# Nanobody variants against a bacterial short-chain dehydrogenase/reductase

The target is a bacterial short-chain dehydrogenase/reductase (SDR).

Target sequence: MSNLSGKVAVVTGGGSGVGKAVAALFLKQGAKVVIAGRDAAKLQAAAAELAGGDSLRAVPTDVTDAAQCQTLIQKATEAFGRVDILVNNAGTNIKARTFRELTPDSWDKMIRANMDGAFYCTRAVLTQMLERRDGVIVNVVSVAGKRANPLGGAAYVAAKFGMGAIGLVLANEEKDSGVRVSNIYPGEIDTPILAQRPRPVTDDQRATILKPEDVAEAVAFVAALPARVSIPELVIKPTVQQYF

Starting nanobody, numbered sequentially along the chain: QVQLQESGGGLVQPGGSLRLSCAASGFTVGSAHMSWVRQAPGEGREWVSYISANSDRTYYADSVKGRFTIARDNVKNTLYLLMDSLKSDDTAVYYCARYTFRMIGGWIQLPKTVWGQGTQVTVSS

Predicted starting complex, target first:
């Protein structure tokens, strides 16, 4: 189904996990896609896997650097003429994440990677979207951005709450401009970020948690809605995961 | 001229093992980005594994992690896929692929891909 035919999307954190799954689904639905990430080798491997031909580009980008976010959007615009969809998916966590273990430096890294990066990329794309009176920004947040829980650690949780708040504020500020902002709040997902946990996830647990493809379906659905429709927040979680 | 020739496929029982080979000519496997990709009957191609040029970084599809190993022998100029704990779902034609990425203006441009002709793997009792 070509629900995104003719659309141009930028996906941060596109070299692995949810971002790669989003890129795959967007390509399948007829979009042109730019994937971004810090690790050029990971992006090359993802490009080989995605097999997107002329519809796929990859740009090495550190979203914690505002100038690199500007360059990413400029390159995407040069390659495909515009950016219709921004998916803010880049993010990370750390093993030493309890309040007692956090340091000012590790705190700052979590804020920059998980919240500031989304702000920088959004800022970079917003001018052209406002000029066209058309654009979709999708923030891949986390249930950790809706419900505080020690599992994520205070820095990650604070960053994800902040990411969600920024998205909601922008959606309201620009409600009359044709720009739409949606926050997706996934529960537990089978991705490389699980390797950052103090305890590893078992094979039995992997059978019941979300797959990156599950989240990608939610992102694509939101991105393809007609201009009159907005979903400000969407929670998607494993059926067996409590939500409170 | 760049060419790839797969071999080593065959019929195997579930739980069995196979080693696929991809003999390369016209380039050095150690300096190339390469993949194994499979196609089951009636389905599209499914990427299986990838090895990066010059650094032996390896990547695997979730469906094969822990069971398959991608490797190369620079002396024989051959790419391998070592397949253990084979399942009926692994039945497919297996292709090797070689990618050429271009870096133009700070981009990782789309890769040019050269494919082999494929080797059949059948897993059944």
């Amino acid at each position: 189904m070509s629900n995104l035919s003719g659309k141009v999307a930028v996906v941060t954190g596109g070299g692995s996990g949810v971002g790669k799954a989003v890129a795959a689904l967007f390509l399948k639905q007829g979009a042109k896609v730019v994937i971004a990430g810090r690790d050029a080798a990971k992006l090359q491997a993802a490009a080989a896997e995605l097999a997107g031909g002329d519809s796929l580009r990859a740009v090495p980008t550190d979203v914690t650097d505002a100038a690199q976010c500007q360059t990413l959007i400029q390159k995407a615009t040069e390659a495909f003429g515009r950016v219709d969809i921004l998916v803010n998916n880049a993010g990370t966590n750390i093993k030493a994440r309890t309040f007692r273990e956090l340091t000012p430096d590790s705190w700052d890294k979590m804020i920059r990677a998980n919240m500031d990066g989304a702000f920088y990329c959004t800022r970079a794309v917003l001018t052209q979207m406002l000029e066209r009176r058309d654009g979709v920004i999708v923030n891949v947040v986390s249930v950790a951005g809706k419900r505080a829980n020690p599992l994520g650690g205070a820095a990650y949780v604070a960053a994800k709450f902040g990411m969600g708040a920024i998205g909601l504020v922008l959606a309201n500020e620009e409600k009359d401009s044709g720009v739409r902002v949606s926050n997706i709040y996934p529960g537990e997902i089978d991705t490389p970020i699980l390797a950052q946990r103090p305890r590893p996830v078992t094979d039995d647990q992997r059978a019941t948690i979300l797959k990156p493809e599950d989240v990608a379906e939610a992102v694509a659905f939101v991105a393809a809605l007609p201009a009159r429709v907005s979903i400000p927040e969407l929670v998607i979680k494993p059926t067996v995961q409590q939500y409170f | 001229q760049v060419q790839l020739q797969e071999s080593g496929g065959g019929l195997v029982q579930p739980g069995g093992s196979l080693r696929l080979s991809c003999a390369a000519s016209g380039f050095t496997v150690g300096s190339a980005h390469m993949s194994w990709v499979r196609q089951a009957p009636g389905e599209g191609r499914e990427w299986v594994s990838y090895i990066s040029a010059n650094s032996d970084r390896t990547y695997y599809a979730d469906s094969v992690k822990g069971r398959f190993t991608i490797a190369r022998d620079n002396v024989k100029n051959t790419l391998y896929l070592l397949m253990d704990s084979l399942k009926s779902d692994d039945t497919a034609v297996y292709y090797c692929a070689r990618y050429t990425f271009r870096m133009i203006g700070g981009w990782i441009q789309l890769p040019k891909t050269v494919w082999g002709q494929g080797t059949q793997v059948t897993v059944s009792s």

All structures and binding outcomes here are computer predictions, with nothing measured experimentally.

Round 1. Histidine in place of Phe101, in the binder's CDR3, makes predicted binding much weaker than for the starting design. Phe101 rests against Gln44 on a target helix, whereas the variant cannot be placed reliably on the target. Histidine keeps a flat ring but is smaller and more polar, which suggests that this spot needs the broader nonpolar face of phenylalanine.

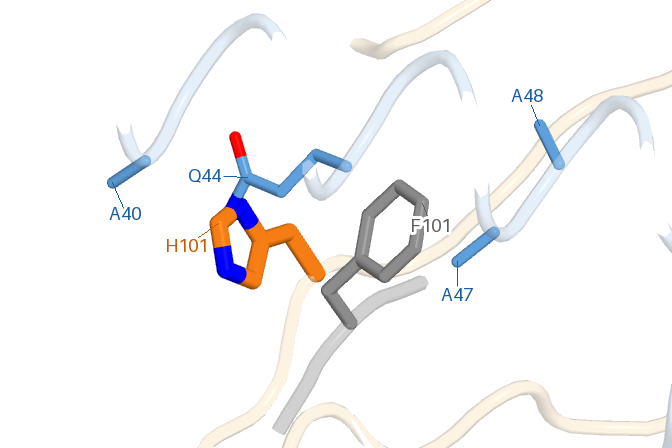
Histidine (new, orange) in place of Phe101 (old, gray), overlaid on the earlier design's pose, with target Ala40, Gln44, Ala47 and Ala48 in blue. Here and below, any dashes link polar atoms that lie close in one sampled model; the text follows the consensus of the predictions, so the two can differ.

Round 2. Asparagine in place of binder Arg57, tryptophan in place of Tyr99 and phenylalanine in place of Trp107 together give a large predicted loss. In the working design, binder Arg57 forms a salt bridge with target Asp39, Tyr99 meets target Ala48, and Trp107 lies across target Arg57, Val59, Lys75 and Ala79. Neutral asparagine cannot supply that salt bridge, but the variant has no dependable modelled complex, and the loss cannot be assigned to any one mutation.

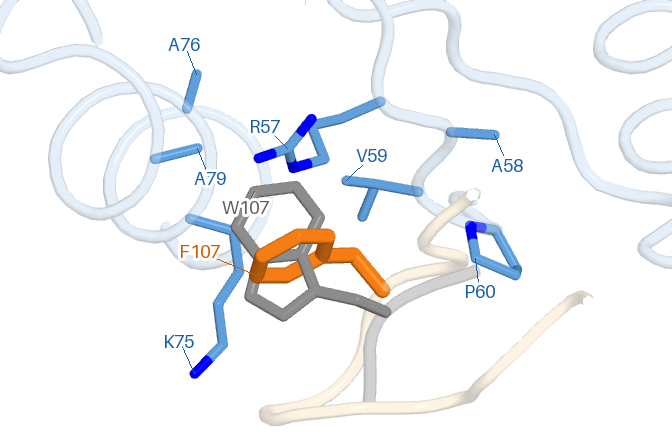
Phenylalanine in place of Trp107, with target residues including Arg57, Val59, Lys75 and Ala79.

Round 3. With isoleucine in place of Trp107, predicted binding is much stronger, and this variant becomes the working design. Isoleucine still sits against target Arg57 and Val59 on a strand and Lys75 on a helix, but no longer reaches Ala79. Binder Ile108 also loses its contact with target Ala40. A compact, branched side chain may fit between strand and helix more easily than a bulky indole, though the contacts alone do not explain the gain.

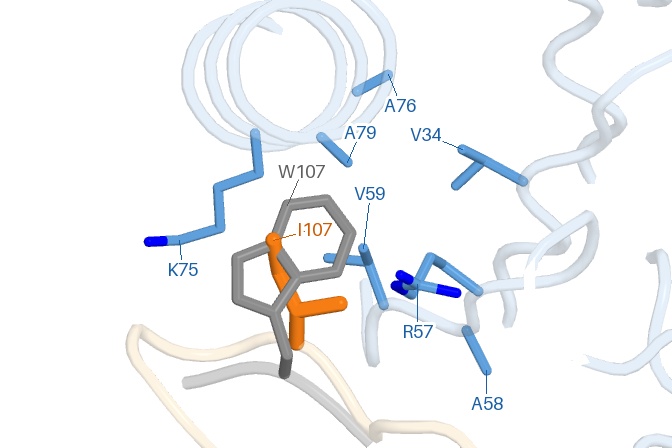
Isoleucine in place of Trp107, with target residues including Arg57, Val59, Lys75 and Ala79.

Round 4. A variant with glutamate in place of His33, glutamine in place of Tyr50 and arginine in place of Leu110 comes out far behind in the prediction. Beforehand, His33 grazes target Gln44, Tyr50 covers target Ala45 and Ala48, and Leu110 leans on target Gly53. Afterwards no trustworthy binding arrangement emerges. Polar or charged groups probably make poor partners for these small target residues, but the three mutations are not tested separately.

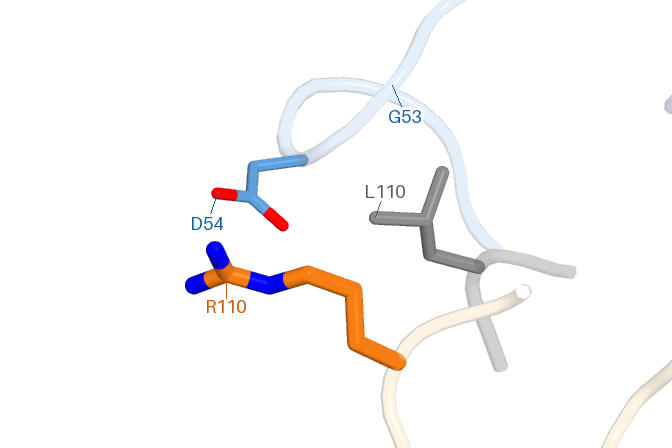
Arginine in place of Leu110, overlaid on the earlier design's pose, with target Gly53 and Asp54.

Round 5. Glutamate in place of Ser52, in CDR2, leaves predicted binding essentially unchanged. Serine only brushes target Ala41, while the longer glutamate settles against it. The closer contact may be too modest to matter, or may be offset by the cost of partly shielding a charge from water. The working design keeps serine.

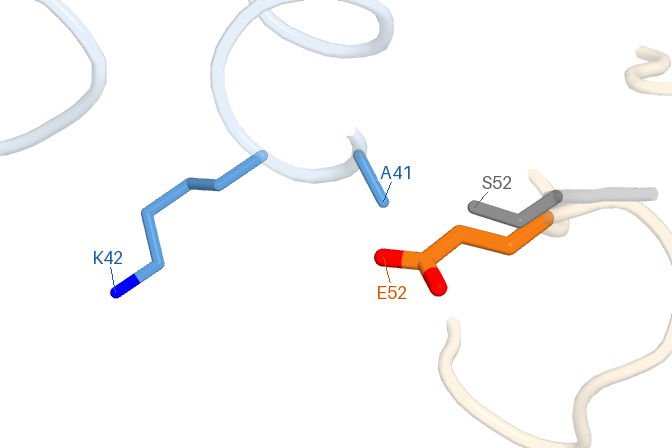
Glutamate in place of Ser52, with target Ala41 and Lys42.

Round 6. Isoleucine in place of Tyr50, also in CDR2, is expected to reduce affinity sharply. The tyrosine spans target Ala45 and Ala48, about one helical turn apart, whereas isoleucine reaches only Ala45. Alanines leave a shallow, nonpolar face on a helix, and a long, flat ring appears to cover it better than a short, branched side chain.

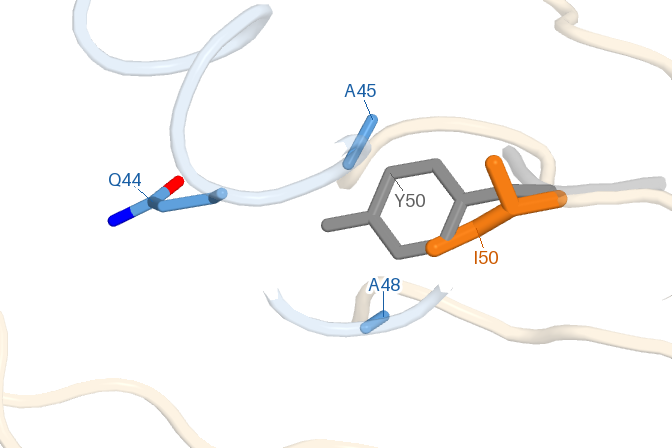
Isoleucine in place of Tyr50, with target Gln44, Ala45 and Ala48.

Round 7. For leucine in place of Tyr59, the predicted effect is strongly negative. In the working design this CDR2 tyrosine lies against target Lys42 and Ala45, while leucine makes only a glancing contact with Ala45. Hydrophobic character alone seems insufficient here, probably because leucine lacks the reach and flat surface of the ring.

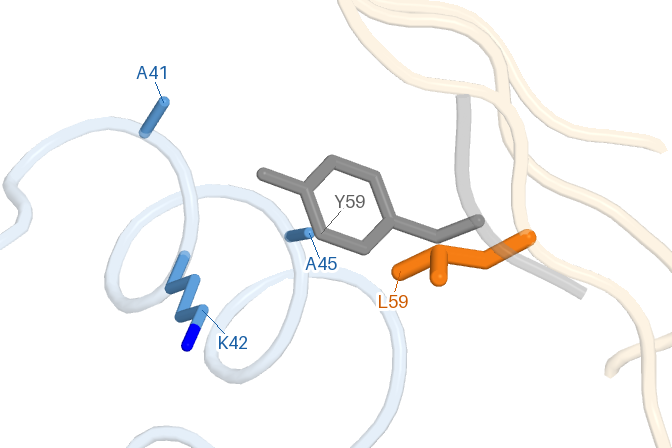
Leucine in place of Tyr59, with target Ala41, Lys42 and Ala45.

Round 8. Arginine in place of Ser35, in CDR1, brings a large predicted loss. The small serine sits just within reach of target Ala48, and the arginine variant has no well-defined placement on the target. A likely reading is that a long, charged side chain crowds the area where binder Tyr50 and Tyr99 meet that same alanine.

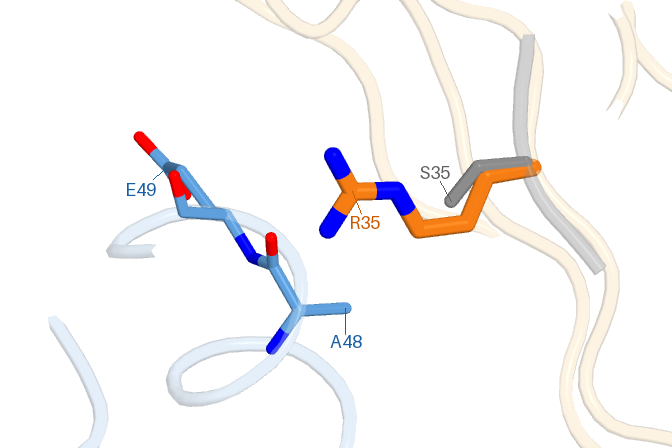
Arginine in place of Ser35, overlaid on the earlier design's pose, with target Ala48 and Glu49.

Round 9. With glutamine in place of Tyr59, predicted binding is much weaker. The tyrosine's packing against target Lys42 and Ala45 dwindles to a light touch on Ala45, as it does with leucine. Since polar and nonpolar replacements fare alike, the missing aromatic ring is a more plausible cause than polarity.

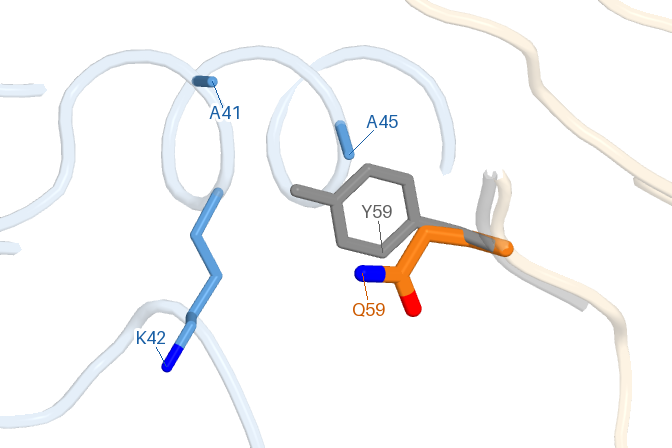
Glutamine in place of Tyr59, with target Ala41, Lys42 and Ala45.

Round 10. Glutamate in place of binder Arg57, threonine in place of Tyr59 and glutamate in place of Gly106 are together expected to reduce affinity greatly. Positions 57 and 59 both lose stable contact with the target, and an acid now replaces the salt-bridge partner of target Asp39. Glu106, like the glycine, only skims target Ala58, Val59 and Pro60, and it trades a faint contact with Lys75 for one with Thr71. Also gone are the backbone hydrogen bond from binder Gly105 to target Lys75, Met103's contact with target Pro60 and Ile107's with target Val59. Both CDR2 and CDR3 are disturbed, so no single cause can be identified.

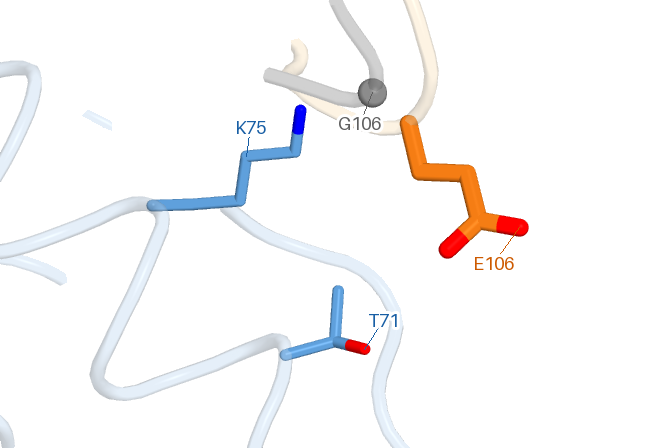
Glutamate in place of Gly106, with target Thr71 and Lys75.

Round 11. Arginine in place of Ser52 comes out far behind in the prediction. It turns serine's marginal contact with target Ala41 into fuller packing, but glutamate does the same without penalty, so that contact does not explain the result. Charge may be the difference, since arginine adds a positive group in the neighborhood of target Lys42 and the binder's own Arg57.

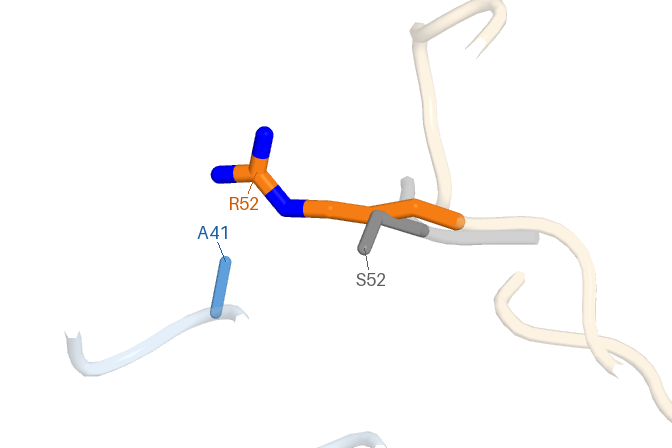
Arginine in place of Ser52, with target Ala41.

Round 12. Alanine in place of His33, glutamate in place of Ser52 and threonine in place of Ile104 yield a predicted gain, and all three enter the working design. Ala33 gives up histidine's slight contact with target Gln44, Glu52 lightly touches target Ala41 and Lys42, and position 104 has no lasting target contact before or after. Elsewhere, binder Ile108 regains target Ala40, Ile107 loses target Val59, and binder Asp62 comes near the similarly charged target Glu213. Glutamate could complement Lys42, but alone it makes no appreciable difference in round 5, so the source of the gain is unresolved.

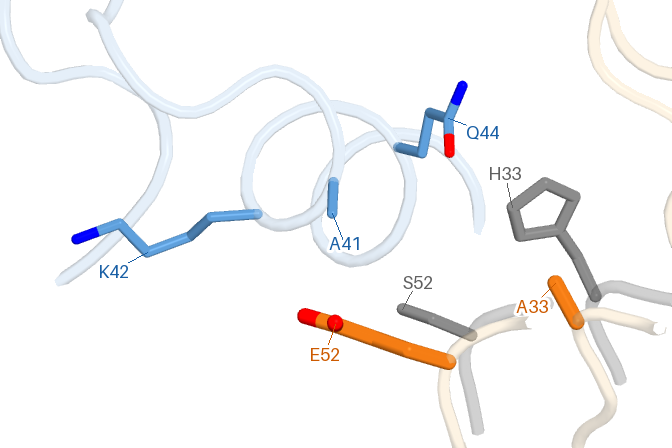
Glutamate in place of Ser52 and alanine in place of His33, with target Ala41, Lys42 and Gln44.

Round 13. Tryptophan in place of binder Arg57, histidine in place of Tyr99 and tyrosine in place of Ile107 have a strongly negative predicted effect. The original residues provide the salt bridge to target Asp39, the cover over target Ala48 and the packing against target Arg57 and Lys75, respectively. The variant's modelled complex is too uncertain to show what replaces these. Losing the charge pair and returning a large ring to position 107 are plausible liabilities, though neither is isolated here.

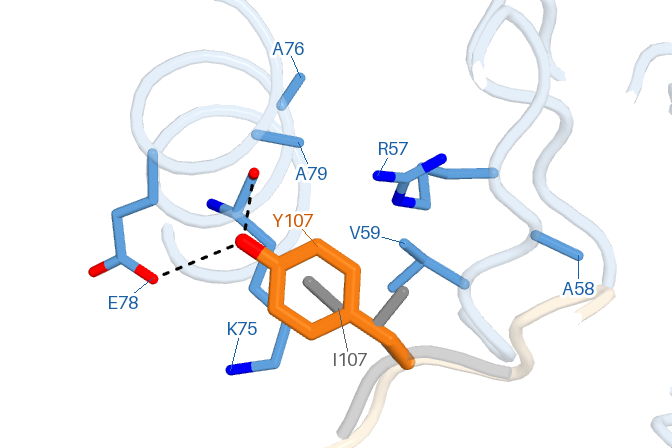
Tyrosine in place of Ile107, with target residues including Arg57, Val59, Lys75 and Glu78.

Round 14. With tryptophan in place of Met103, in CDR3, predicted binding is weaker. Tryptophan retains methionine's contact with target Pro60 and adds Ala40, but binder Ile108 loses target Ala40 and Leu43. Binder Asp62 also moves away from target Glu213. The large ring may compete with Ile108 for the same surface, so that its added contact comes at a neighbor's expense.

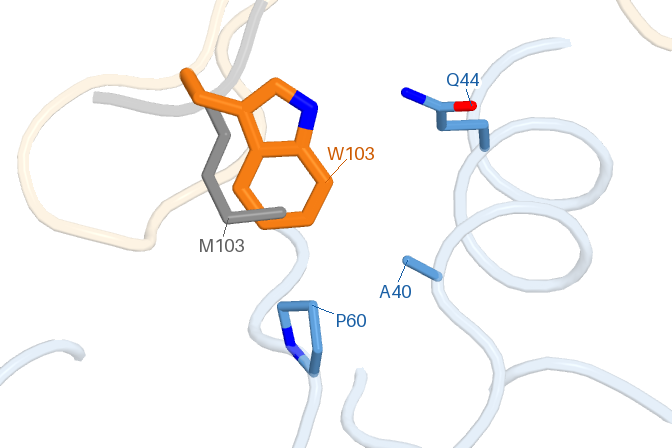
Tryptophan in place of Met103, with target Ala40, Gln44 and Pro60.

Round 15. Isoleucine in place of Tyr59 produces a large predicted loss. Tyrosine sits against target Ala45 in the working design, and isoleucine scarcely reaches it. Together with the leucine and glutamine results, this suggests that the position needs the length and shape of tyrosine to meet the helix.

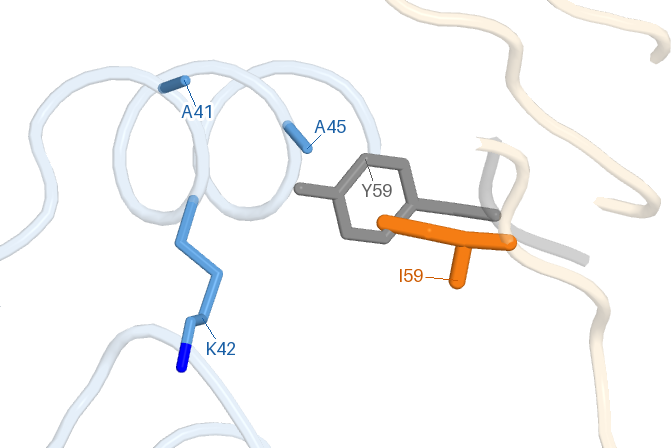
Isoleucine in place of Tyr59, with target Ala41, Lys42 and Ala45.

Round 16. Valine in place of Pro111, in CDR3, is expected to enhance affinity and joins the working design. Neither residue makes a persistent contact with the target. Nearby, binder Gln109 now rests against target Arg57, while Met103 loses target Pro60 and Ile108 loses target Leu43. The like charges of binder Asp62 and target Glu213 also separate. The effect is probably indirect: removing proline's backbone constraint may let the loop settle differently along the target strand.

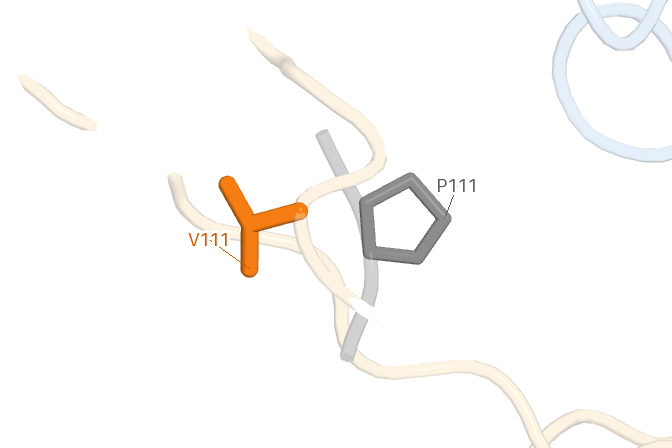
Valine in place of Pro111, with no target residue close enough to be drawn.

The best design overall carries alanine in place of His33, glutamate in place of Ser52, threonine in place of Ile104, isoleucine in place of Trp107 and valine in place of Pro111. Its predicted binding is much stronger than that of the starting design, and its interface is modelled with confidence.

Final sequence: QVQLQESGGGLVQPGGSLRLSCAASGFTVGSAAMSWVRQAPGEGREWVSYIEANSDRTYYADSVKGRFTIARDNVKNTLYLLMDSLKSDDTAVYYCARYTFRMTGGIIQLVKTVWGQGTQVTVSS

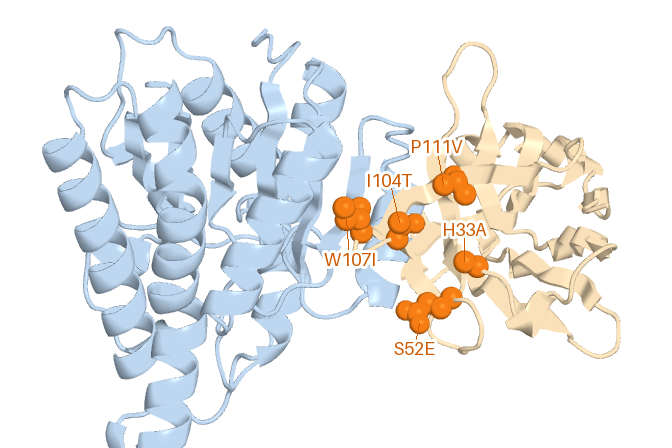
The whole final complex, with the target in pale blue, the binder in pale orange and the side chains that differ from the start as orange spheres.

Against this target, the predictions favor aromatic side chains over the alanine-rich helix from Ala40 to Glu49. Binder Tyr50, Tyr59 and Phe101 cover target Gln44, Ala45 and Ala48, and every single replacement tried at these positions brings a large predicted loss. Binder Tyr99 on target Ala48 and the salt bridge from binder Arg57 to target Asp39 also look worth keeping, although they are changed only in combinations. Framework Trp47 meets target Glu49 and is untested.

Along the neighboring target strand, the predictions favor compact aliphatic side chains and backbone pairing from CDR3. Isoleucine is preferred to tryptophan at binder position 107, against target Arg57 and Lys75. Binder Ile108 contacts target Ala40, Gln44, Ala58 and Pro60 and forms a backbone hydrogen bond with Ala58, while the backbone of Gly105 bonds to target Lys75. Valine is preferred to proline at binder position 111, despite lacking direct contact. The predictions argue against smaller replacements for the rings at binder positions 50, 59 and 101, arginine at 35 or 52, and tryptophan at 103.